Student: A phenylalanine on a loop marks this site on a transcription factor zinc-finger domain-containing protein from Micromonosporaceae. The binder is a nanobody, and each chain is numbered sequentially.

Target: MNDSEKFACTSCGQDWQTWYRVRGGGRLFLLCPECDAVWLPGDDRTGPPKHHLGALFGPQPKFFNAWALIEECPAPPAD

Starting nanobody: QVKLQQSGGGLVQPGGSLRLSCAASESFRENSIIGWYRQAPGNQRELVATIPFASHKGYADSVKGRFTISRDNAKNTVYLQMNNLEPGDTAVYYCNLYVVVDLFSYVEYWGQGTQVTVSS

The two are predicted to dock like this:
């Protein structure tokens, strides 16, 4: 089977889980750009998210801009 | 360990201006956000301005249009230009460096604090 796997956001249903990483860091995670839901390595992508970007780095006001600390990445290799 | 050395501050009349400085002991990183916080007596510390490494500056509504955060990367220094100061701006101001180390880890560094007093 040769389908690209896209996983919809199971929290808001309005966007896809897209690959990101912390700037300067190495580990990848999935994030919904619409609602900021986060799935970490090992999380069940078909289940509810266990994390949220706004709380991932401590509780912060919106203008703190936690989005500045992360960058979008290409999907990792299948293996 | 990053050290943050603050300077500036003082007593000013309403409508006046002050510029705060915060010098870091090392270069700012792309995985960091620099902020200015303030704390008036009897209140919680509040974030008033932020400057990420390469993204938009942010401001609390109470200071928009009057305060400007800026950075000089060659000097490892961040500034807060405060114009048209009001008595409600009276507080101790702290610079903060927020560094993300890994997915679950962040570190905060704080300057020593600088008193700003706006009084007639």
């Amino acid at each position: 089977m040769n389908d690209s796997e896209k996983f919809a956001c199971t929290s808001c249903g309005q966007d896809w889980q897209t690959w990101y990483r912390v700037r300067g860091g190495g580990r990848l995670f999935l994030l919904c750009p619409e609602c900021d839901a986060v799935w970490l390595p090992g999380d069940d992508r078909t289940g509810p998210p266990k994390h949220h970007l706004g709380a991932l780095f401590g509780p912060q006001p919106k203008f703190f801009n936690a989005w500045a600390l992360i960058e979008e990445c290409p999907a990792p290799p299948a293996d | 360990q990053v050290k943050l050395q603050q300077s500036g501050g003082g007593l000013v009349q309403p409508g006046g201006s002050l510029r705060l400085s915060c010098a870091a002991s090392e270069s700012f990183r792309e995985n960091s956000i620099i902020g200015w916080y303030r704390q008036a007596p009897g209140n919680q510390r509040e974030l008033v301005a932020t400057i990420p490494f390469a993204s938009h500056k942010g401001y609390a509504d109470s200071v928009k249009g009057r305060f400007t955060i800026s950075r000089d990367n060659a000097k490892n220094t961040v500034y807060l230009q405060m114009n048209n100061l009001e008595p409600g701006d009276t507080a101790v101001y702290y610079c903060n460096l927020y560094v993300v180390v890994d997915l679950f880890s962040y570190v905060e560094y704080w300057g020593q604090g600088t008193q700003v007093t706006v009084s007639s």

Tutor: Nothing here is measured; every structure and outcome is predicted. That target residue is Phe57. The site also includes helical Phe63, Phe64 and Leu69, and a loop running from Arg23 to Arg27. The nanobody meets it with its framework and its binding loops, the CDRs. Each trial edits the working design, the best nanobody so far.

Student: Would Tyr98 to Val, in CDR3, be expected to raise or lower binding?

Tutor: Lower it, most likely. Tyrosine lies against target Phe57, Phe64 and Leu69 and hydrogen-bonds to the Phe57 backbone. Valine may be too short to span them, though this variant cannot be placed reliably on the target. Tyrosine stays.

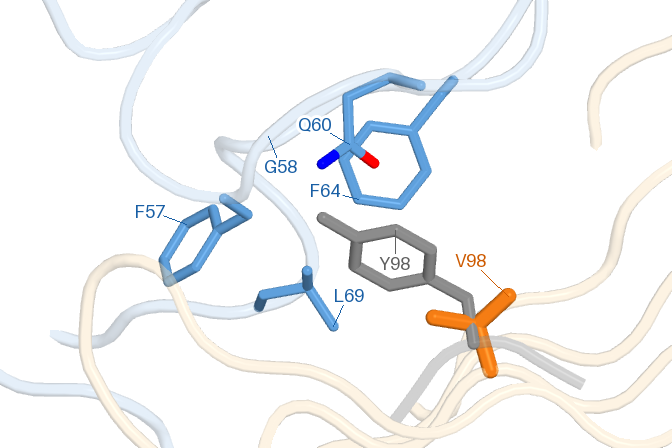
Tyr98 to Val near target Phe57, Phe64 and Leu69, with the old side chain gray, the new orange and the target blue. Dashes in these pictures mark polar contacts in a single prediction; the text counts only contacts that most of the models share.

Student: With Ser32 to Met in CDR1, would the complex be more or less stable?

Tutor: About equally stable, as modelled. Either side chain only grazes target Leu69, so the working design keeps serine.

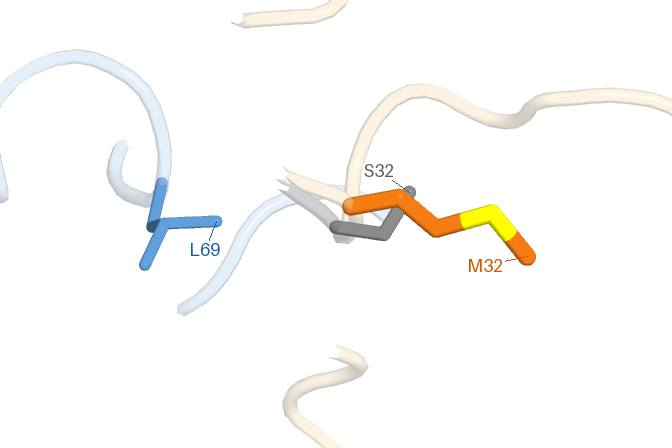
Ser32 to Met beside target Leu69.

Student: Which way does Tyr106 to Leu, in CDR3, shift predicted affinity?

Tutor: Neither way, so it is dropped. Leucine still reaches target Phe57 but loses Gly58, and binder Phe104 leaves target His51, apparently at little cost.

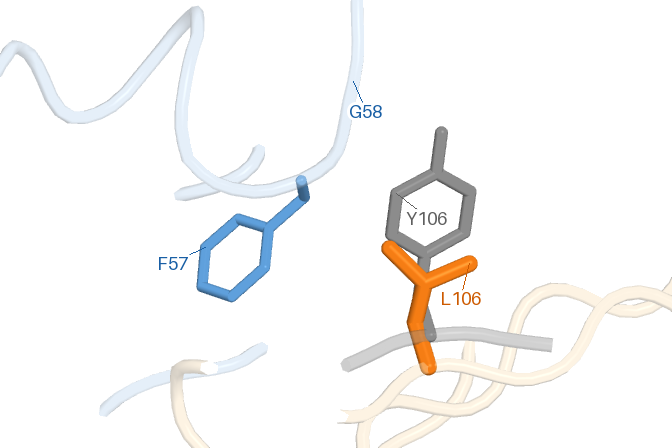
Tyr106 to Leu with target Phe57 and Gly58.

Student: I can only afford improvements. Do Tyr98 to Phe and Tyr106 to Phe qualify together?

Tutor: They qualify; predicted binding rises, and both enter the working design. Phe98 loses the hydrogen bond but keeps target Phe57, Phe64 and Leu69, while Phe106 keeps Phe57 and loses Gly58. Rings without hydroxyls may suit this oily surface better, but neither edit can be credited alone.

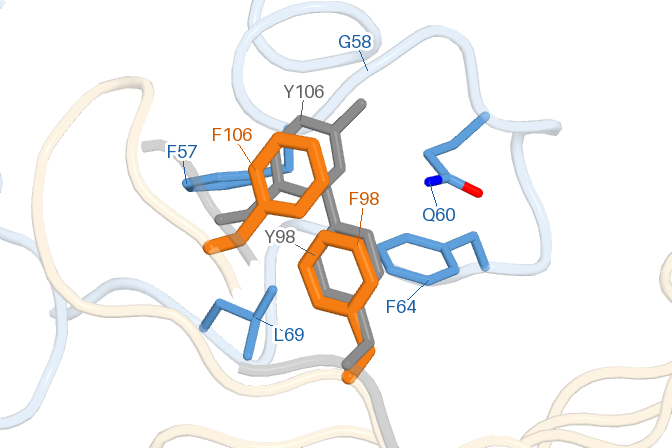
Tyr98 to Phe and Tyr106 to Phe around target Phe57, Gly58, Phe64 and Leu69.

Student: In what direction, if any, would Leu103 to Val move binding?

Tutor: Upward, by prediction, and valine is kept. Both versions of this CDR3 residue rest on target Phe29 and Leu40, so the contacts don't explain the gain. The shorter, less flexible side chain may settle more easily.

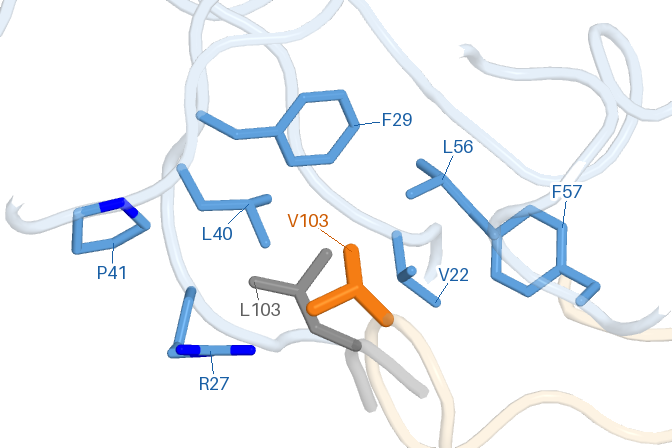
Leu103 to Val near target Phe29 and Leu40.

Student: After Val100 to Ala, also in CDR3, does binding go down?

Tutor: No, it is predicted to go up, and alanine is carried forward. It gives up target Val22 while retaining Phe57 and Leu69. Perhaps a lone methyl lets the loop sit with less crowding.

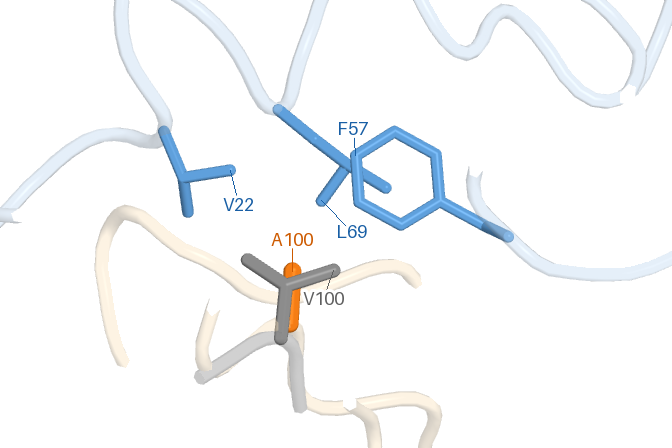
Val100 to Ala among target Val22, Phe57 and Leu69.

Student: Would Ile33 to Pro in CDR1, with Phe98 to Trp, raise or lower expected binding?

Tutor: Lower it sharply, so neither stays. Residue 33 trades target Phe64 and Leu69 for Pro61, and tryptophan adds Pro61 to the old ring's partners. Binder Glu30 and Asn31 both leave target Arg23. Proline may distort CDR1, tryptophan may crowd the site, or both.

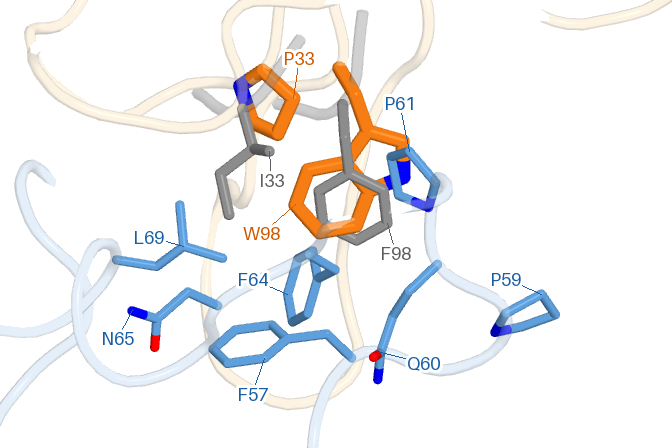
Ile33 to Pro and Phe98 to Trp with target Phe57, Pro61, Phe64 and Leu69.

Student: Would Ser55 to Gly, in CDR2, make the complex more or less stable?

Tutor: About equally stable in the prediction, so serine remains. Its hydrogen bond to target Asn65 disappears, but the backbone of binder His56 supplies another, possibly compensating.

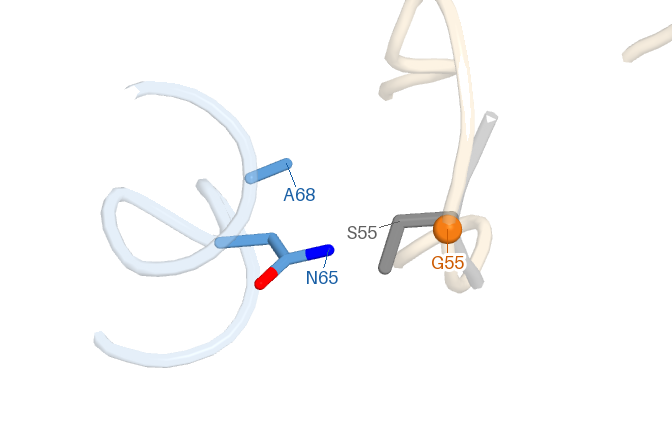
Ser55 to Gly near target Asn65 and Ala68.

Student: What affinity shift do you predict for neighbouring Ala54 to Ser?

Tutor: Likely none. Neither residue makes lasting contact with the target, and alanine stays.

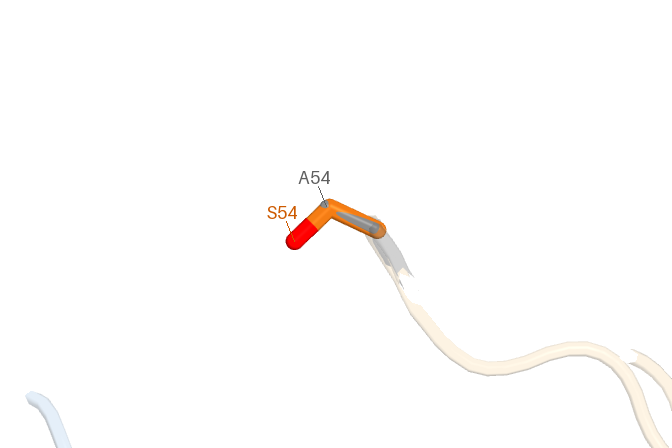
Ala54 to Ser, with no target residue close enough to draw.

Student: Is Asn31 to Tyr in CDR1, plus Phe106 to Tyr, worth my budget?

Tutor: No; computed binding falls, and both are discarded. Tyr31 keeps target Arg23 and adds Gly24, while either ring at 106 touches Phe57 and Gly58 here. Binder Asp102 gains a salt bridge to target Arg27, but binder Glu30 loses Arg23. Added contacts need not help, and the blame cannot be divided.

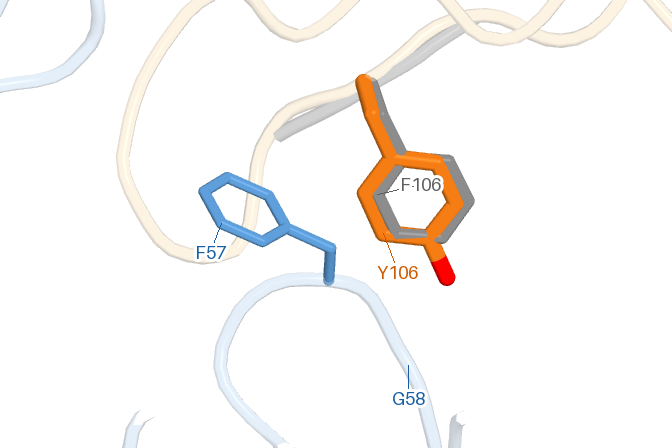
Phe106 to Tyr beside target Phe57 and Gly58.

Student: Where would Pro52 to Ala in CDR2, with Asp102 to Tyr in CDR3, move binding?

Tutor: It is expected to stay put, so neither is kept. Alanine largely withdraws from target Ala68. Aspartate touches target Gly26 and hydrogen-bonds to the Arg27 backbone, whereas tyrosine leans on Arg27. Elsewhere, a hydrogen bond to target Gly24 appears and one to Asn65 goes, so gains and losses may cancel.

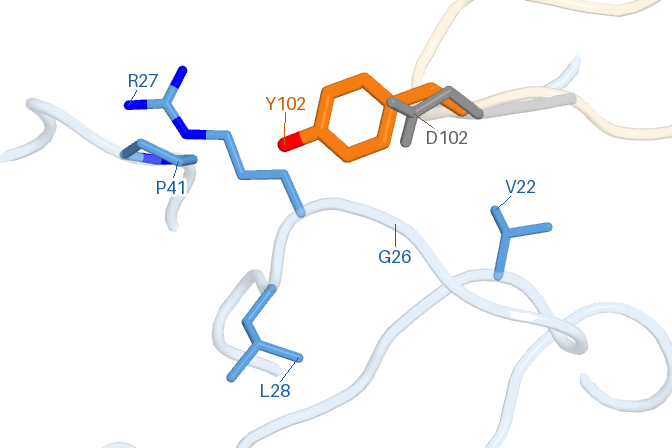
Asp102 to Tyr near target Gly26 and Arg27.

Student: Does binding drop after Phe104 to Leu, in CDR3?

Tutor: No, predicted binding stays level, and phenylalanine remains. Leucine loses target His51 but preserves contact with Leu40 and Leu56, including the backbone hydrogen bond to Leu56. A ring seems optional here.

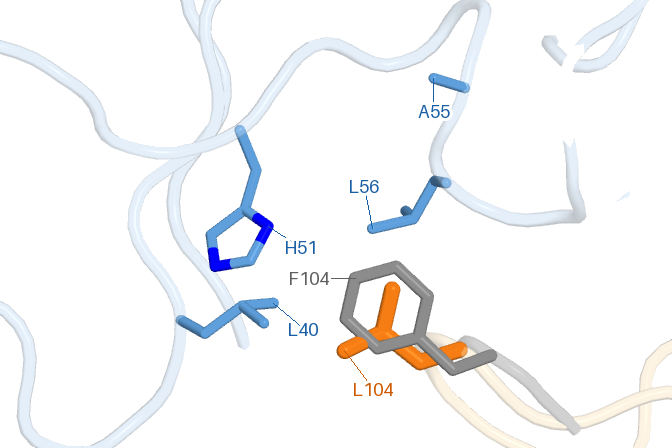
Phe104 to Leu with target Leu40, His51 and Leu56.

Student: Should I expect Gly58 to Tyr, in the binder's CDR2, to raise or lower binding?

Tutor: Lower it, most likely, so glycine stays. Tyrosine presses against target Phe63, which glycine only brushes. However, binder Leu47 and Thr50 lose target Phe64, and Thr50 loses its hydrogen bond to the Phe63 backbone. The bulk may push that helix away.

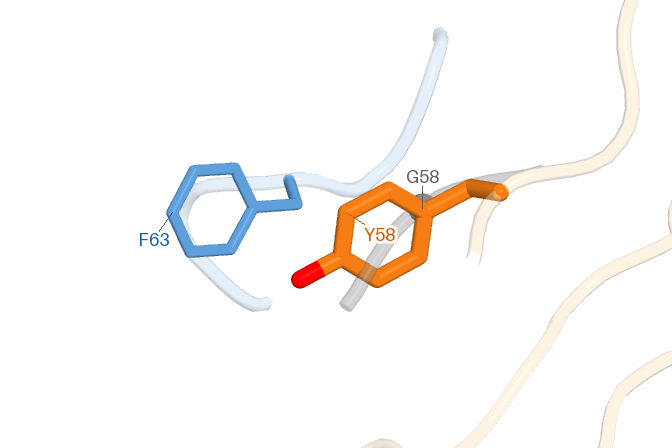
Binder Gly58 to Tyr beside target Phe63.

Student: With Phe98 to Tyr and Asp102 to Gly, is the complex more or less stable?

Tutor: Less stable, as computed, and neither is adopted. Tyrosine keeps the ring's partners and restores the hydrogen bond to target Phe57. Glycine loses aspartate's hold on target Gly26 and Arg27, merely skimming Val22 and Phe57. Burying a hydroxyl or loosening the loop could each be responsible.

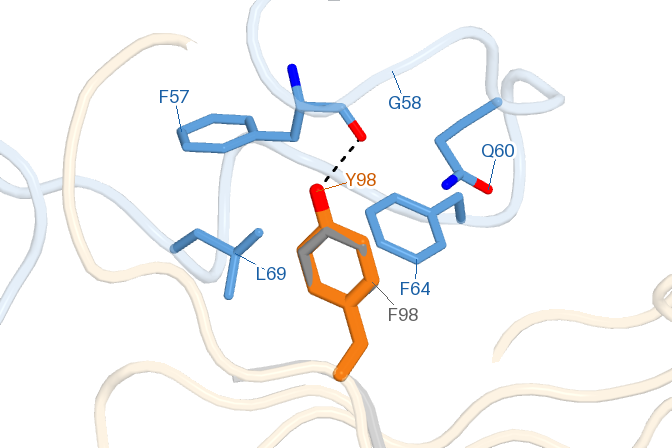
Phe98 to Tyr among target Phe57, Phe64 and Leu69.

Student: Which way do you predict His56 to Ser, in CDR2, shifts affinity?

Tutor: Neither way, so histidine stays. Both residues scarcely reach target Asn65. Binder Ser55 loses its hydrogen bond to Asn65, suggesting that bond contributes little.

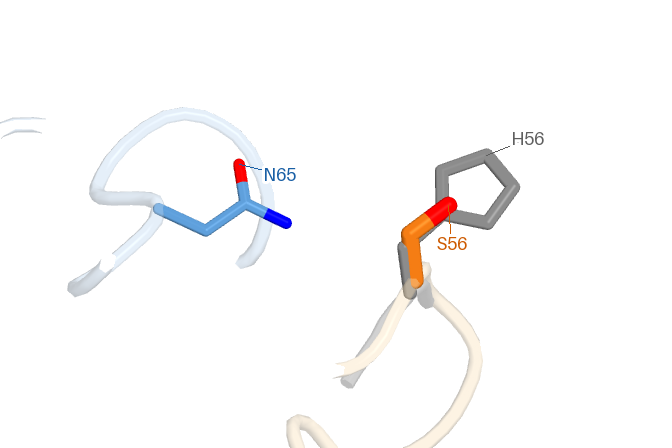
His56 to Ser near target Asn65.

Student: Does Ile33 to Tyr qualify as an improvement?

Tutor: It doesn't; predicted binding falls steeply, and isoleucine stays. Tyrosine retains target Phe64 and Leu69, adds Asn65 and Ala68, and hydrogen-bonds to the Asn65 backbone. Yet binder Leu47 and Thr50 again lose Phe64, along with Thr50's bond to Phe63. The ring probably wedges these surfaces apart.

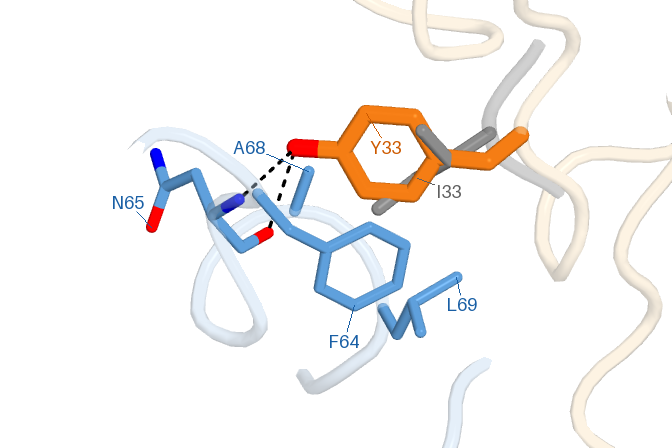
Ile33 to Tyr with target Phe64, Asn65, Ala68 and Leu69.

Student: In what direction would Phe98 to Ile move binding?

Tutor: Downward, by prediction, so phenylalanine is retained. Isoleucine touches target Phe64 but misses Phe57 and Leu69, and binder Phe104 loses its backbone bond to target Leu56. Being hydrophobic seems insufficient without the ring's reach.

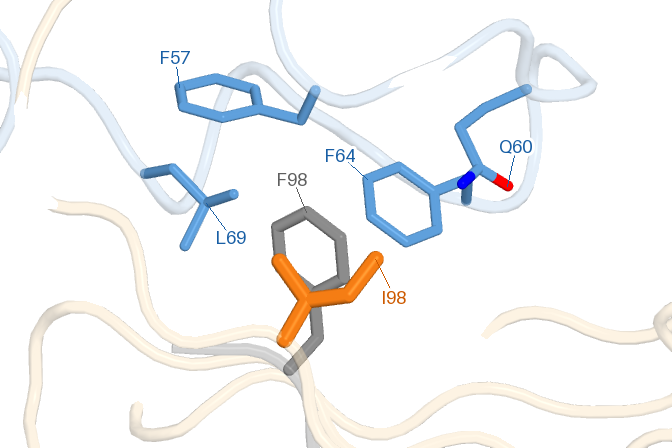
Phe98 to Ile near target Phe57, Phe64 and Leu69.

Student: After Thr50 to Val, in CDR2, does binding go down?

Tutor: No, modelled binding stays level, and threonine remains. Similarly shaped valine loses the hydrogen bond to target Phe63 but still nestles against Phe63 and Phe64. That suggests the fit matters more than the bond.

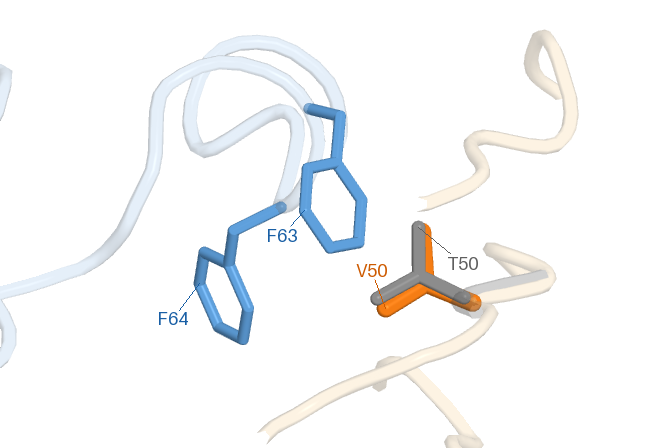
Thr50 to Val beside target Phe63 and Phe64.

Student: Which design is best overall?

Tutor: The one carrying Tyr98 to Phe, Val100 to Ala, Leu103 to Val and Tyr106 to Phe, all in CDR3. It is predicted to bind far better than the start, with a confidently modelled interface.

Final nanobody: QVKLQQSGGGLVQPGGSLRLSCAASESFRENSIIGWYRQAPGNQRELVATIPFASHKGYADSVKGRFTISRDNAKNTVYLQMNNLEPGDTAVYYCNLFVAVDVFSFVEYWGQGTQVTVSS

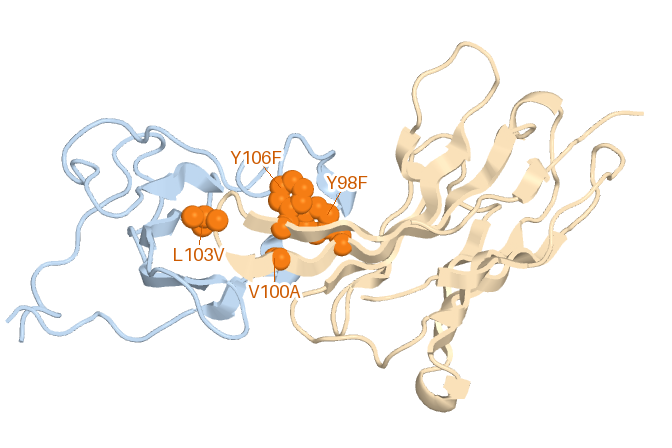
The final complex, with the target pale blue, the binder pale orange and the changed side chains as orange spheres.

Student: What does this target want from a binder?

Tutor: The predictions favor closely fitted hydrophobic side chains over target Phe57, Phe64 and Leu69. On the binder, that means Phe98 spanning all three, with Ile33 and a small Ala100 alongside. They also favor compact Val103 against target Phe29 and Leu40, and keeping binder Leu47 and Thr50 against target Phe63 and Phe64. Phenylalanine serves at binder positions 104 and 106, though leucine appears tolerated, and the hydrogen bonds from Thr50 and Ser55 look individually dispensable.

They argue against shorter branched residues at binder position 98, tyrosine at 33 or 58, and Pro33 combined with Trp98. A new contact seems a poor trade when it costs the existing fit around target Phe64.